Student: The target is a 4Fe-4S dicluster protein from Rikenellaceae, possibly just one domain of it. Such proteins typically hold their iron-sulfur clusters with cysteines. Target sequence: MVKFGFTTRKDSMIMLDKADLSLRRTLISEYPEYQLCINCGACSAVCTAAQLTSFNIREVKLNIDRGQTVSLKNEIAKCMICGKCEMICPKNVSNRKIVLLINKHLQEQHG
The binder is a 92-residue minibinder. Starting sequence: GQSVEELIDVGIEILRKLAKIVENGSKEAAEKAKKILMEITEKVVDPALNVLKQLEQQQQQQQQRRKLKKKLMKFFDEHDKVEAKILKLLQQ

Computed backbone of the complex, before any changes:
Amino acid sequence: MVKFGFTTRKDSMIMLDKADLSLRRTLISEYPEYQLCINCGACSAVCTAAQLTSFNIREVKLNIDRGQTVSLKNEIAKCMICGKCEMICPKNVSNRKIVLLINKHLQEQHG
Amino acid sequence: GQSVEELIDVGIEILRKLAKIVENGSKEAAEKAKKILMEITEKVVDPALNVLKQLEQQQQQQQQRRKLKKKLMKFFDEHDKVEAKILKLLQQ
């Protein structure tokens, strides 16, 4: 196991070590097209919620890929599933489907 | 049966009414409007996007595709107005 030298605190490593990739695996299982995203940001550029709030669907997907899901429920609640992002996606990835699956999965874990 | 263009037209009418409801609405009205907005959007946008994808695969249907896309963009314009009002009321 490689440890960073010097004064690196385990608290910052603990955040990364506690990364939970189970949501990512579930999303890919239920919607394999999740993996087609090239992180180009076109979706976030057309998103009204991203202009008005902290919500950013590109960042949501990046955080899911890193296993960083702590604030995910609060951010997802800002998406109203309009579908503009899906219409302009060059890989035809449906962020609406992704958001709905995230909500479903989070509800099953916390309900 | 009924065309997806008719669904879009009905959806636009509902969005305009919803915009009036939330214009000076409370947080409670905004929460109810959010639920209605998401239901309308799902019932209109899912089939509309599916039809657009089918038309993109049919080279002979470009006029129909452009017409449907134009209607859907109008739906998105009305959705943006409602969404902005809801977000302003619910979130800072």
Where do they meet?

Tutor: On the target, the site is a loop, Cys79 to Gly83, flanked by helical stretches that include Thr48, Ala49 and Leu52 on one side and Glu86, Met87, Arg96 and Leu100 on the other. It mixes greasy side chains with charged ones. The binder covers it with its second and third helices: Leu37 and Met38 rest against target Met80, Asp46 pairs with target Arg96, and Asp80 pairs with target Lys84. Structures and binding effects here are all computed estimates, and only experiments could confirm them.

Student: Is the interaction with the target likely to be reinforced by S3G/L37M?

Tutor: No, it is predicted to be left about as it is, so the starting design remains the parent. Binder Ser3 sits in a loop with no steady target contact, and Gly3 has none either. On helix 2, Leu37 touches target Met80, and Met37 still does. Swapping one flexible, greasy side chain for another probably changes little there.

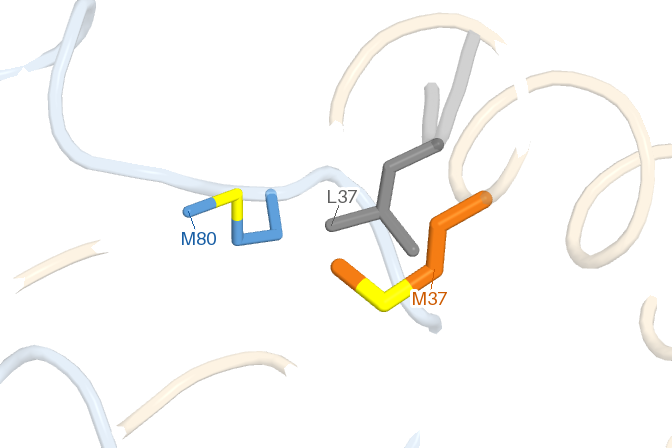
L37M on the binder, old side chain gray and new one orange, beside target Met80 in blue. Each close-up shows one of several predicted models, with close polar atoms joined by dashes; a bond that most other predictions lack is treated as absent in the text.

Student: Let me know whether the M38A/T41A substitution tends to improve or spoil binding to the target.

Tutor: It seems to do neither, by prediction, and the parent stays. Both residues are on helix 2. Met38 touches target Met80 and Ile81, while Ala38 keeps only Ile81. Thr41 touches Ile81 and Cys82, while Ala41 keeps only Cys82. Alanine is smaller, which likely explains the lost contacts, yet the pair together costs little in the prediction.

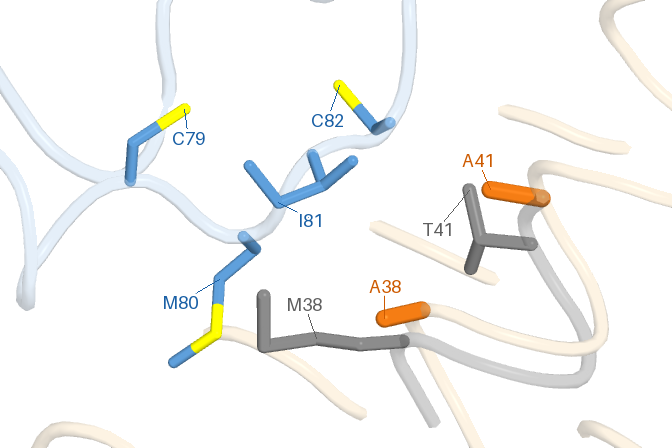
M38A and T41A on the binder, with target Cys79, Met80, Ile81 and Cys82.

Student: Could you say whether V45W/M73V is a favourable change for binding the target?

Tutor: Unfavourable, with a large predicted loss, so the parent is kept. Val45 on helix 2 lies at the edge of contact with target Cys82, Gly83 and Arg96, and Met73 on helix 3 rests against target Met87. With both mutations, the model no longer places the binder reliably, so the new contacts can't be read. Trp45 may simply be too bulky, but M73V came with it and the blame can't be divided.

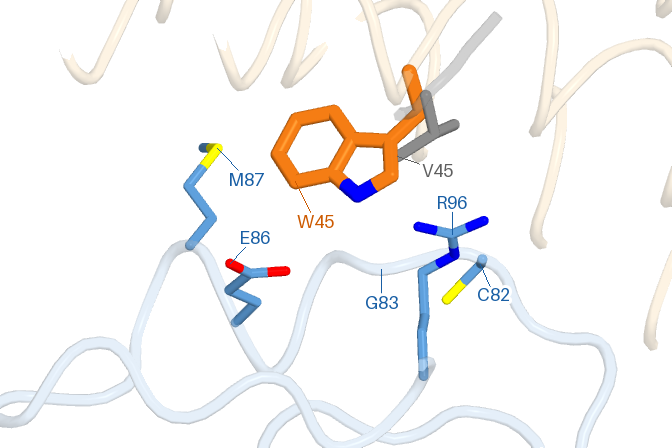
V45W on the binder, with target Cys82, Gly83, Glu86, Met87 and Arg96.

Student: How does E42L/F76W look for binding?

Tutor: Promising: binding is predicted to improve, and this design becomes the parent. Glu42 on helix 2 has no steady partner, whereas Leu42 reaches target Ile81. On helix 3, Phe76 covers target Gly83, Lys84 and Met87. Trp76 keeps all three, adds Cys82, and its side chain hydrogen-bonds to the Cys82 backbone. Met73 loses Met87 in exchange. A larger aromatic that can also hydrogen-bond plausibly suits this loop, though E42L may share the credit.

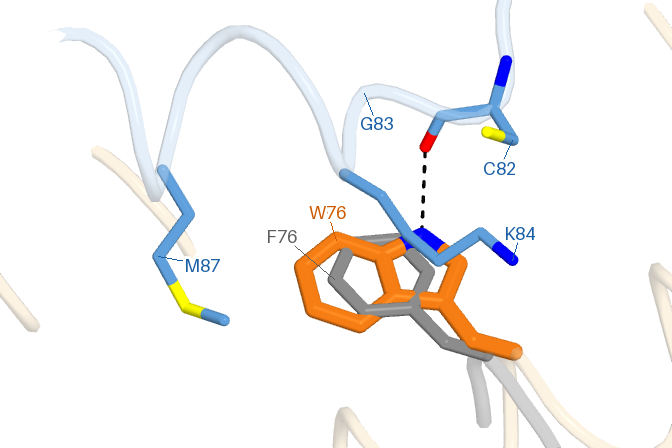
F76W on the binder, with target Cys82, Gly83, Lys84 and Met87.

Student: Is the interaction likely to be reinforced by L49F/V51R on that new parent?

Tutor: Yes, likely reinforced according to the prediction, and the double mutant is the next parent. In the parent, Leu49 on helix 2 touches only target Glu86. Phe49 spreads over Gly83, Glu86, Met87 and Arg96, probably because its ring offers more surface. Residue 51 has no steady target contact as Val or as Arg. The binder's Lys53 gives up its salt bridge with Glu86. The contacts point to Phe49, but the two mutations weren't separated.

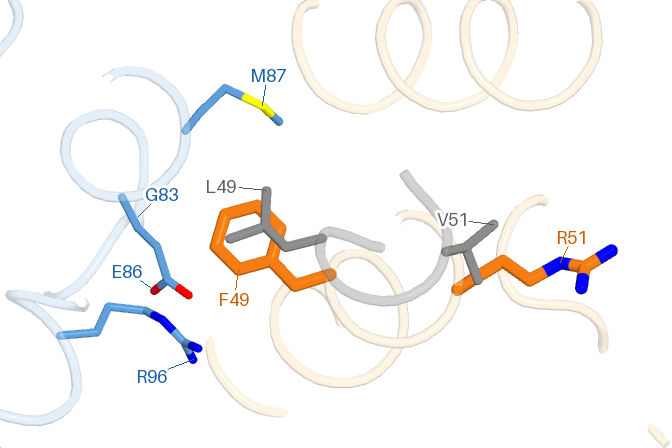
L49F and V51R on the binder, with target Gly83, Glu86, Met87 and Arg96.

Student: Does T41N/D46E tend to improve or spoil binding?

Tutor: It tends to improve it, by prediction, and it becomes the parent. Thr41 touches target Ile81 and Cys82. Asn41 keeps both, and its side chain adds a hydrogen bond to the Met80 backbone. Asp46 has a salt bridge with target Arg96, and Glu46 keeps it while also lying against that arginine. Nearby, Leu42 gains Leu100 and Val45 gains Cys82, while Phe49 loses Arg96, Trp76 loses its packing on Cys82 and Asp80 loses its packing on Thr48. Glutamate's extra length may help it cover Arg96, but which mutation matters more is unknown.

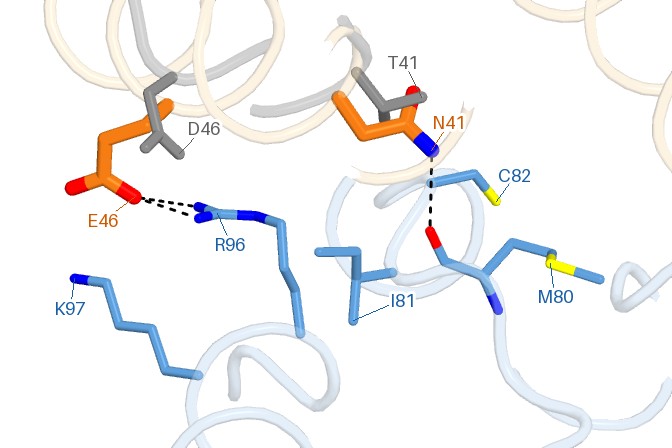
T41N and D46E on the binder, with target Met80, Ile81, Cys82, Arg96 and Lys97.

Student: Could you say whether N41L/F49R is favourable?

Tutor: Unfavourable, and by a wide predicted margin, so the parent stands. It would remove Asn41's hydrogen bond to the Met80 backbone and Phe49's cover over target Gly83, Glu86 and Met87. The model can't settle on a binding arrangement, so nothing reliable can be said about what Leu41 or Arg49 touches. Leucine can't make a side-chain hydrogen bond and arginine is charged where an aromatic ring sat; either could plausibly hurt.

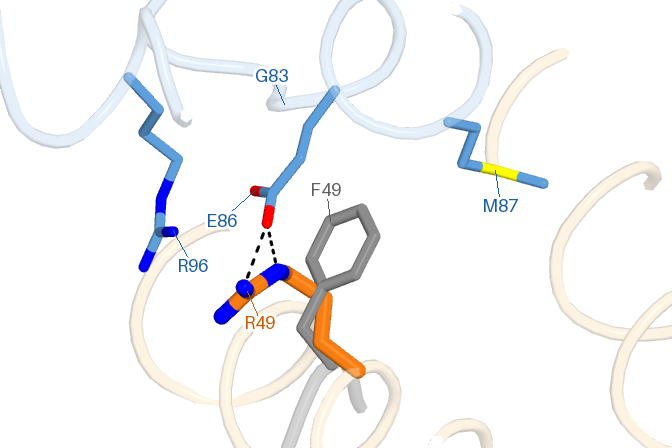
F49R on the binder, with target Gly83, Glu86, Met87 and Arg96.

Student: How does V45L/F49W look?

Tutor: Poor; binding is predicted to deteriorate sharply, and the parent is unchanged. Val45 touches target Cys82 and Arg96, but Leu45 keeps only Cys82. Trp49 gains a hydrogen bond to Glu86 and still covers Glu86 and Met87, but loses Gly83. Lys53 even regains its salt bridge with Glu86. Both new side chains are larger than the old ones, so crowding is possible, but the contacts alone don't account for so large a drop.

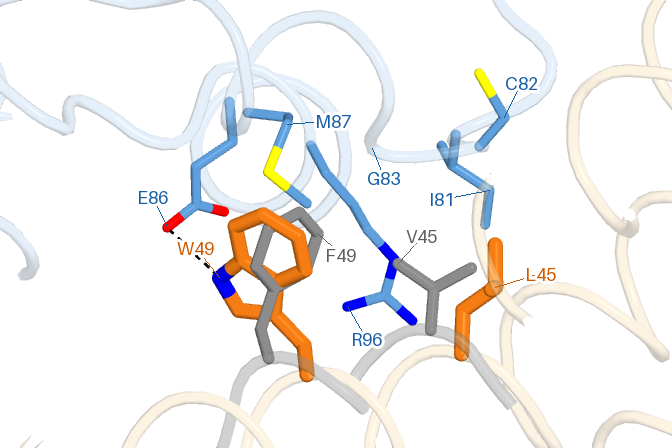
V45L and F49W on the binder, with target Ile81, Cys82, Gly83, Glu86, Met87 and Arg96.

Student: Is the interaction likely to be reinforced by E46T/H79Q?

Tutor: No, it is predicted to be left much as it is, and the parent is retained. Glu46 trades its salt bridge with target Arg96 for a hydrogen bond from Thr46 to the same residue. On helix 3, His79 touches target Met80 and Cys82, while Gln79 keeps only Cys82. Trp76 gains packing on Cys82 as Val45 loses it. Thr46 is uncharged but polar, which may be enough to keep Arg96 engaged.

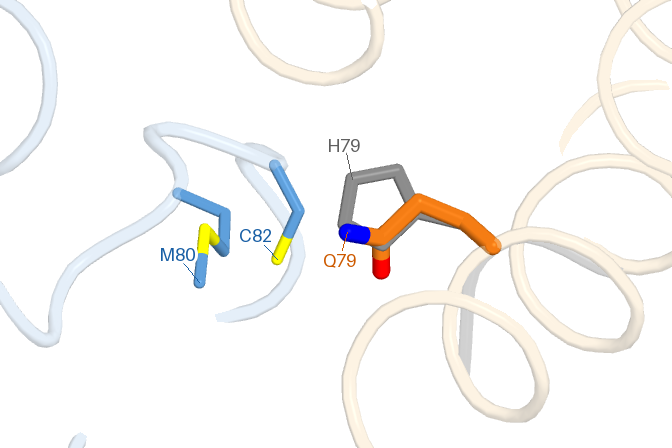
H79Q on the binder, with target Met80 and Cys82.

Student: Let me know whether N41Q/L42Y tends to improve or spoil binding.

Tutor: It tends to spoil it, by prediction, so the parent holds. Gln41 loses the hydrogen bond to the Met80 backbone and the contact with Cys82, turning instead to target Arg96 while keeping Ile81. Leu42 touches Ile81 and Leu100; Tyr42 has no steady contact. Met38 also loses Met80, and Val45 loses both its partners. The longer Gln and bulkier Tyr probably disturb a snug patch, though their shares can't be told apart.

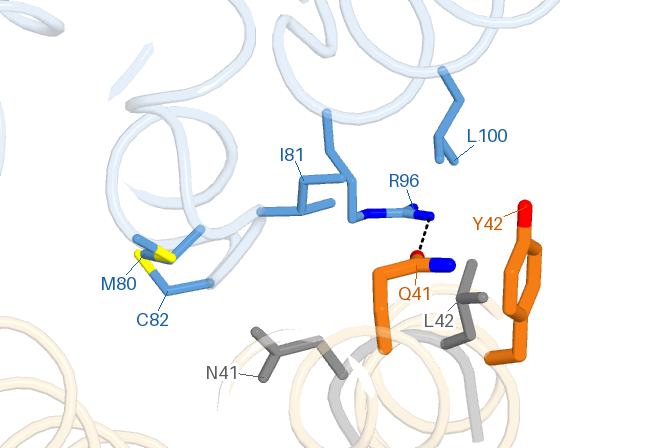
N41Q and L42Y on the binder, with target Met80, Ile81, Cys82, Arg96 and Leu100.

Student: Is E46R/K69D a favourable change?

Tutor: Unfavourable, according to the prediction, and the parent is kept. Glu46 pairs with target Arg96, whereas Arg46 has only marginal contact with it. Like charges repel, which is the likely reason. On helix 3, Lys69 lies against target Met87, and the shorter Asp69 hardly reaches it. That second mutation may add to the loss.

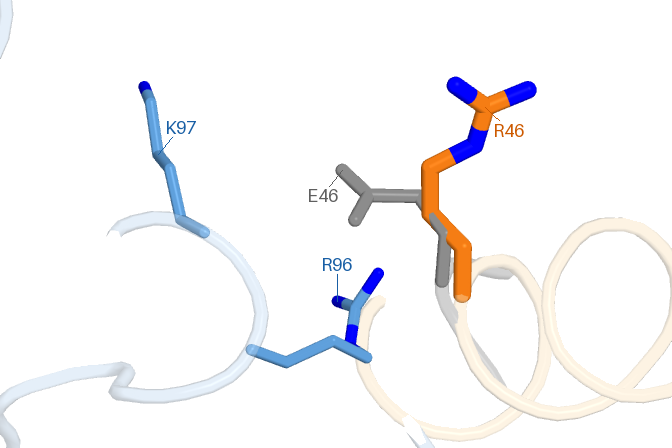
E46R on the binder, with target Arg96 and Lys97.

Student: How does L37Y/D80E look for binding?

Tutor: Poor; a large deterioration is predicted, and the parent stays. Tyr37 still touches target Met80, as Leu37 does. Asp80 on helix 3 has a hydrogen bond to target Thr48 and a salt bridge with Lys84; Glu80 keeps only the salt bridge. Ile86 gains Met80 while His79 loses it. The longer Glu80 may sit poorly for Thr48, but these modest contact changes don't explain the size of the drop.

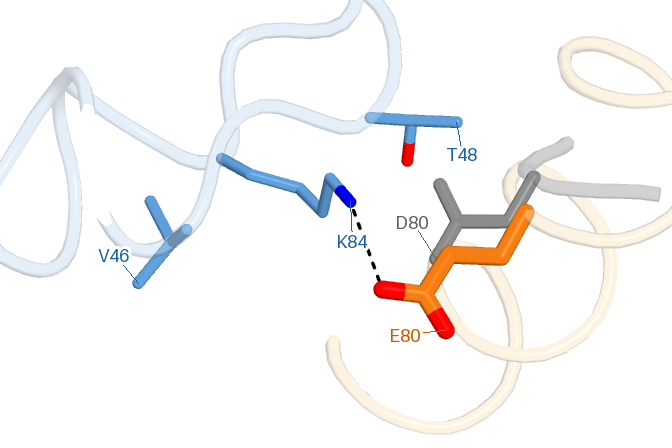
D80E on the binder, with target Val46, Thr48 and Lys84.

Student: Is the interaction likely to be reinforced by F49H/L52V?

Tutor: No, likely undermined in the prediction, so the parent remains. His49 keeps target Gly83, Glu86 and Met87 and even adds a side-chain hydrogen bond to the Gly83 backbone. Val52 touches Met87 more firmly than Leu52 does, while Val45 loses Arg96. On contacts alone this looks nearly even. Histidine is smaller and more polar than phenylalanine, which may matter here.

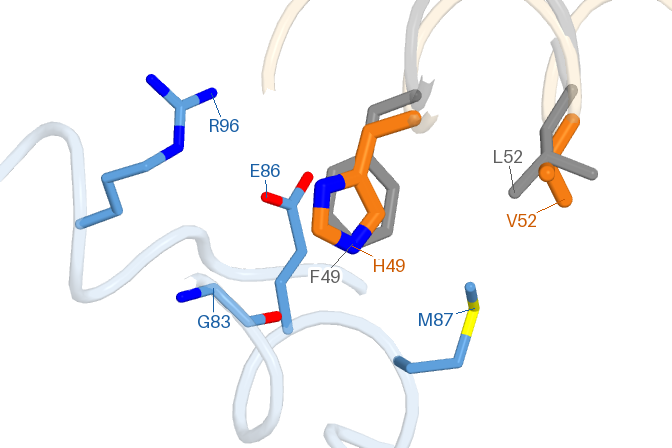
F49H and L52V on the binder, with target Gly83, Glu86, Met87 and Arg96.

Student: Does D80Q/E83F tend to improve or spoil binding?

Tutor: It tends to spoil it, by prediction, and the parent is unchanged. Gln80 rests against target Thr48 but loses the hydrogen bond there and the salt bridge with Lys84, as expected for an uncharged side chain. Glu83 touches Thr48 and Met80; Phe83 covers those plus Ala49 and Leu52. Trp76 gains Cys82 and Ala84 gains Leu52, but Leu87 loses Ala49 and Met80. More greasy contact at 83 doesn't rescue the pair.

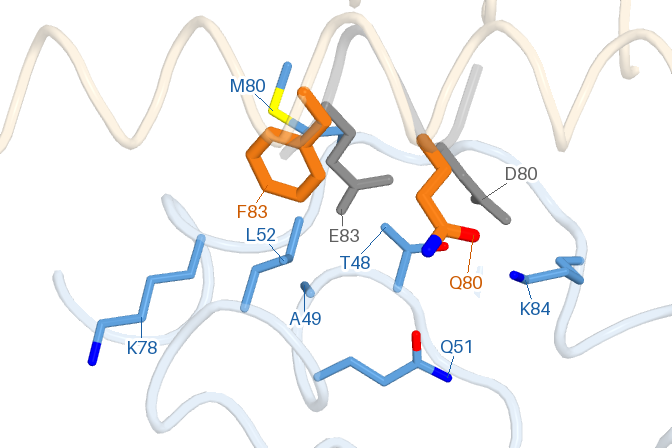
D80Q and E83F on the binder, with target Thr48, Ala49, Gln51, Leu52, Lys78, Met80 and Lys84.

Student: Could you say whether E46F/L87I is favourable?

Tutor: Neutral, by prediction: neither favourable nor harmful, so the parent stays. Phe46 gives up the salt bridge but lies against target Arg96 and Leu100, and a flat aromatic ring can sit well against arginine. Ile87 on helix 3 keeps Ala49, Leu52 and Thr53 but loses Met80. Phe49 gains Arg96 while Val45 loses it.

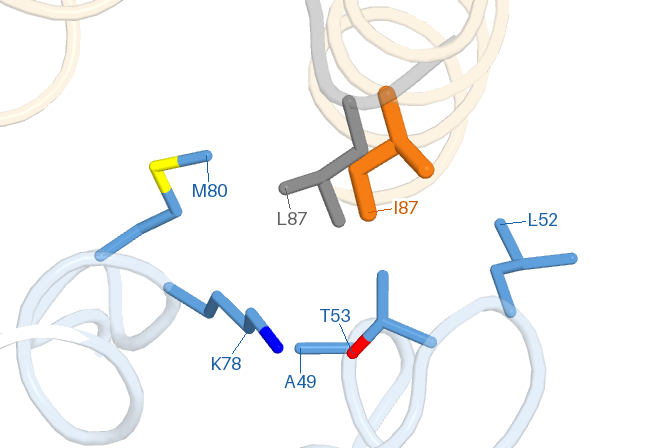
L87I on the binder, with target Ala49, Leu52, Thr53, Lys78 and Met80.

Student: How does F49H/D80N look?

Tutor: Poor; binding is predicted to deteriorate, and the parent is kept. His49 holds Gly83 and Glu86, with a hydrogen bond to Glu86, but loses Met87. Asn80 hydrogen-bonds to both Thr48 and Lys84, yet without a charge it has no salt bridge. Lys53 regains its salt bridge with Glu86, and Val45 loses Arg96. The added polar contacts evidently don't compensate in the prediction.

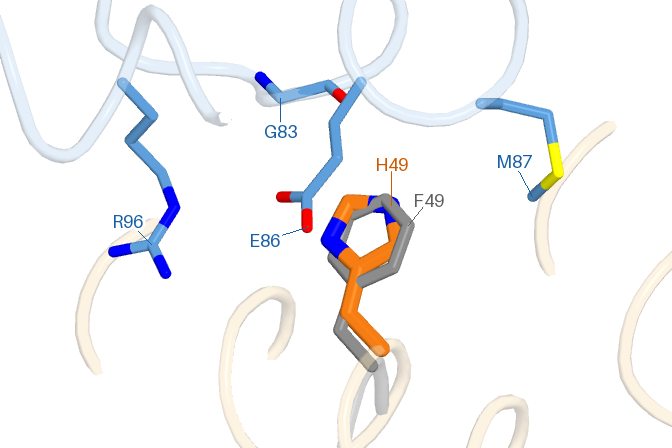
F49H on the binder, with target Gly83, Glu86, Met87 and Arg96.

Student: Which design is the best overall, then?

Tutor: The parent that came out of T41N/D46E, which also carries E42L/F76W and L49F/V51R. It is predicted to bind far better than the starting design. Final sequence: GQSVEELIDVGIEILRKLAKIVENGSKEAAEKAKKILMEINLKVVEPAFNRLKQLEQQQQQQQQRRKLKKKLMKFWDEHDKVEAKILKLLQQ

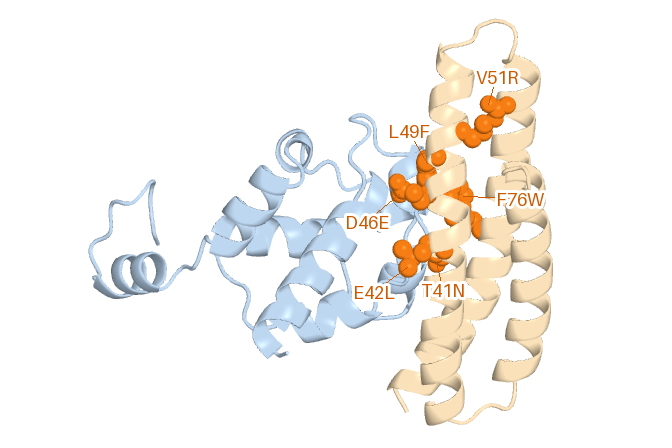
The whole final complex, target pale blue and binder pale orange, with side chains that differ from the start shown as orange spheres.

Student: What does this target want from a binder?

Tutor: The predictions favor a greasy surface with a few well-placed polar groups. Around the Cys79 to Gly83 loop, they favor Trp76, Leu42 and Asn41 on the binder; Leu and Gln at 41, and Tyr at 42, appear only in losing pairs. Position 49 favors Phe: Arg, Trp and His all fare worse, though always alongside another mutation. Val45 is best left alone, since both larger replacements come with large losses.

Facing target Arg96, position 46 is forgiving. Glu is in the best design, Thr and Phe are tolerated, and Arg, a like charge, is the one to avoid. Facing Thr48 and Lys84, the predictions favor keeping Asp80: Glu, Gln and Asn each appear in losing pairs, so neither charge alone nor hydrogen bonding alone seems sufficient.

Near target Met80, Met37, Ala38, Gln79 and Ile87 are all tolerated, so there is room to vary there, but Tyr37 is risky. Finally, don't just count contacts: several losing pairs gain some. Since the mutations came in pairs, testing them singly would be the way to settle which ones matter.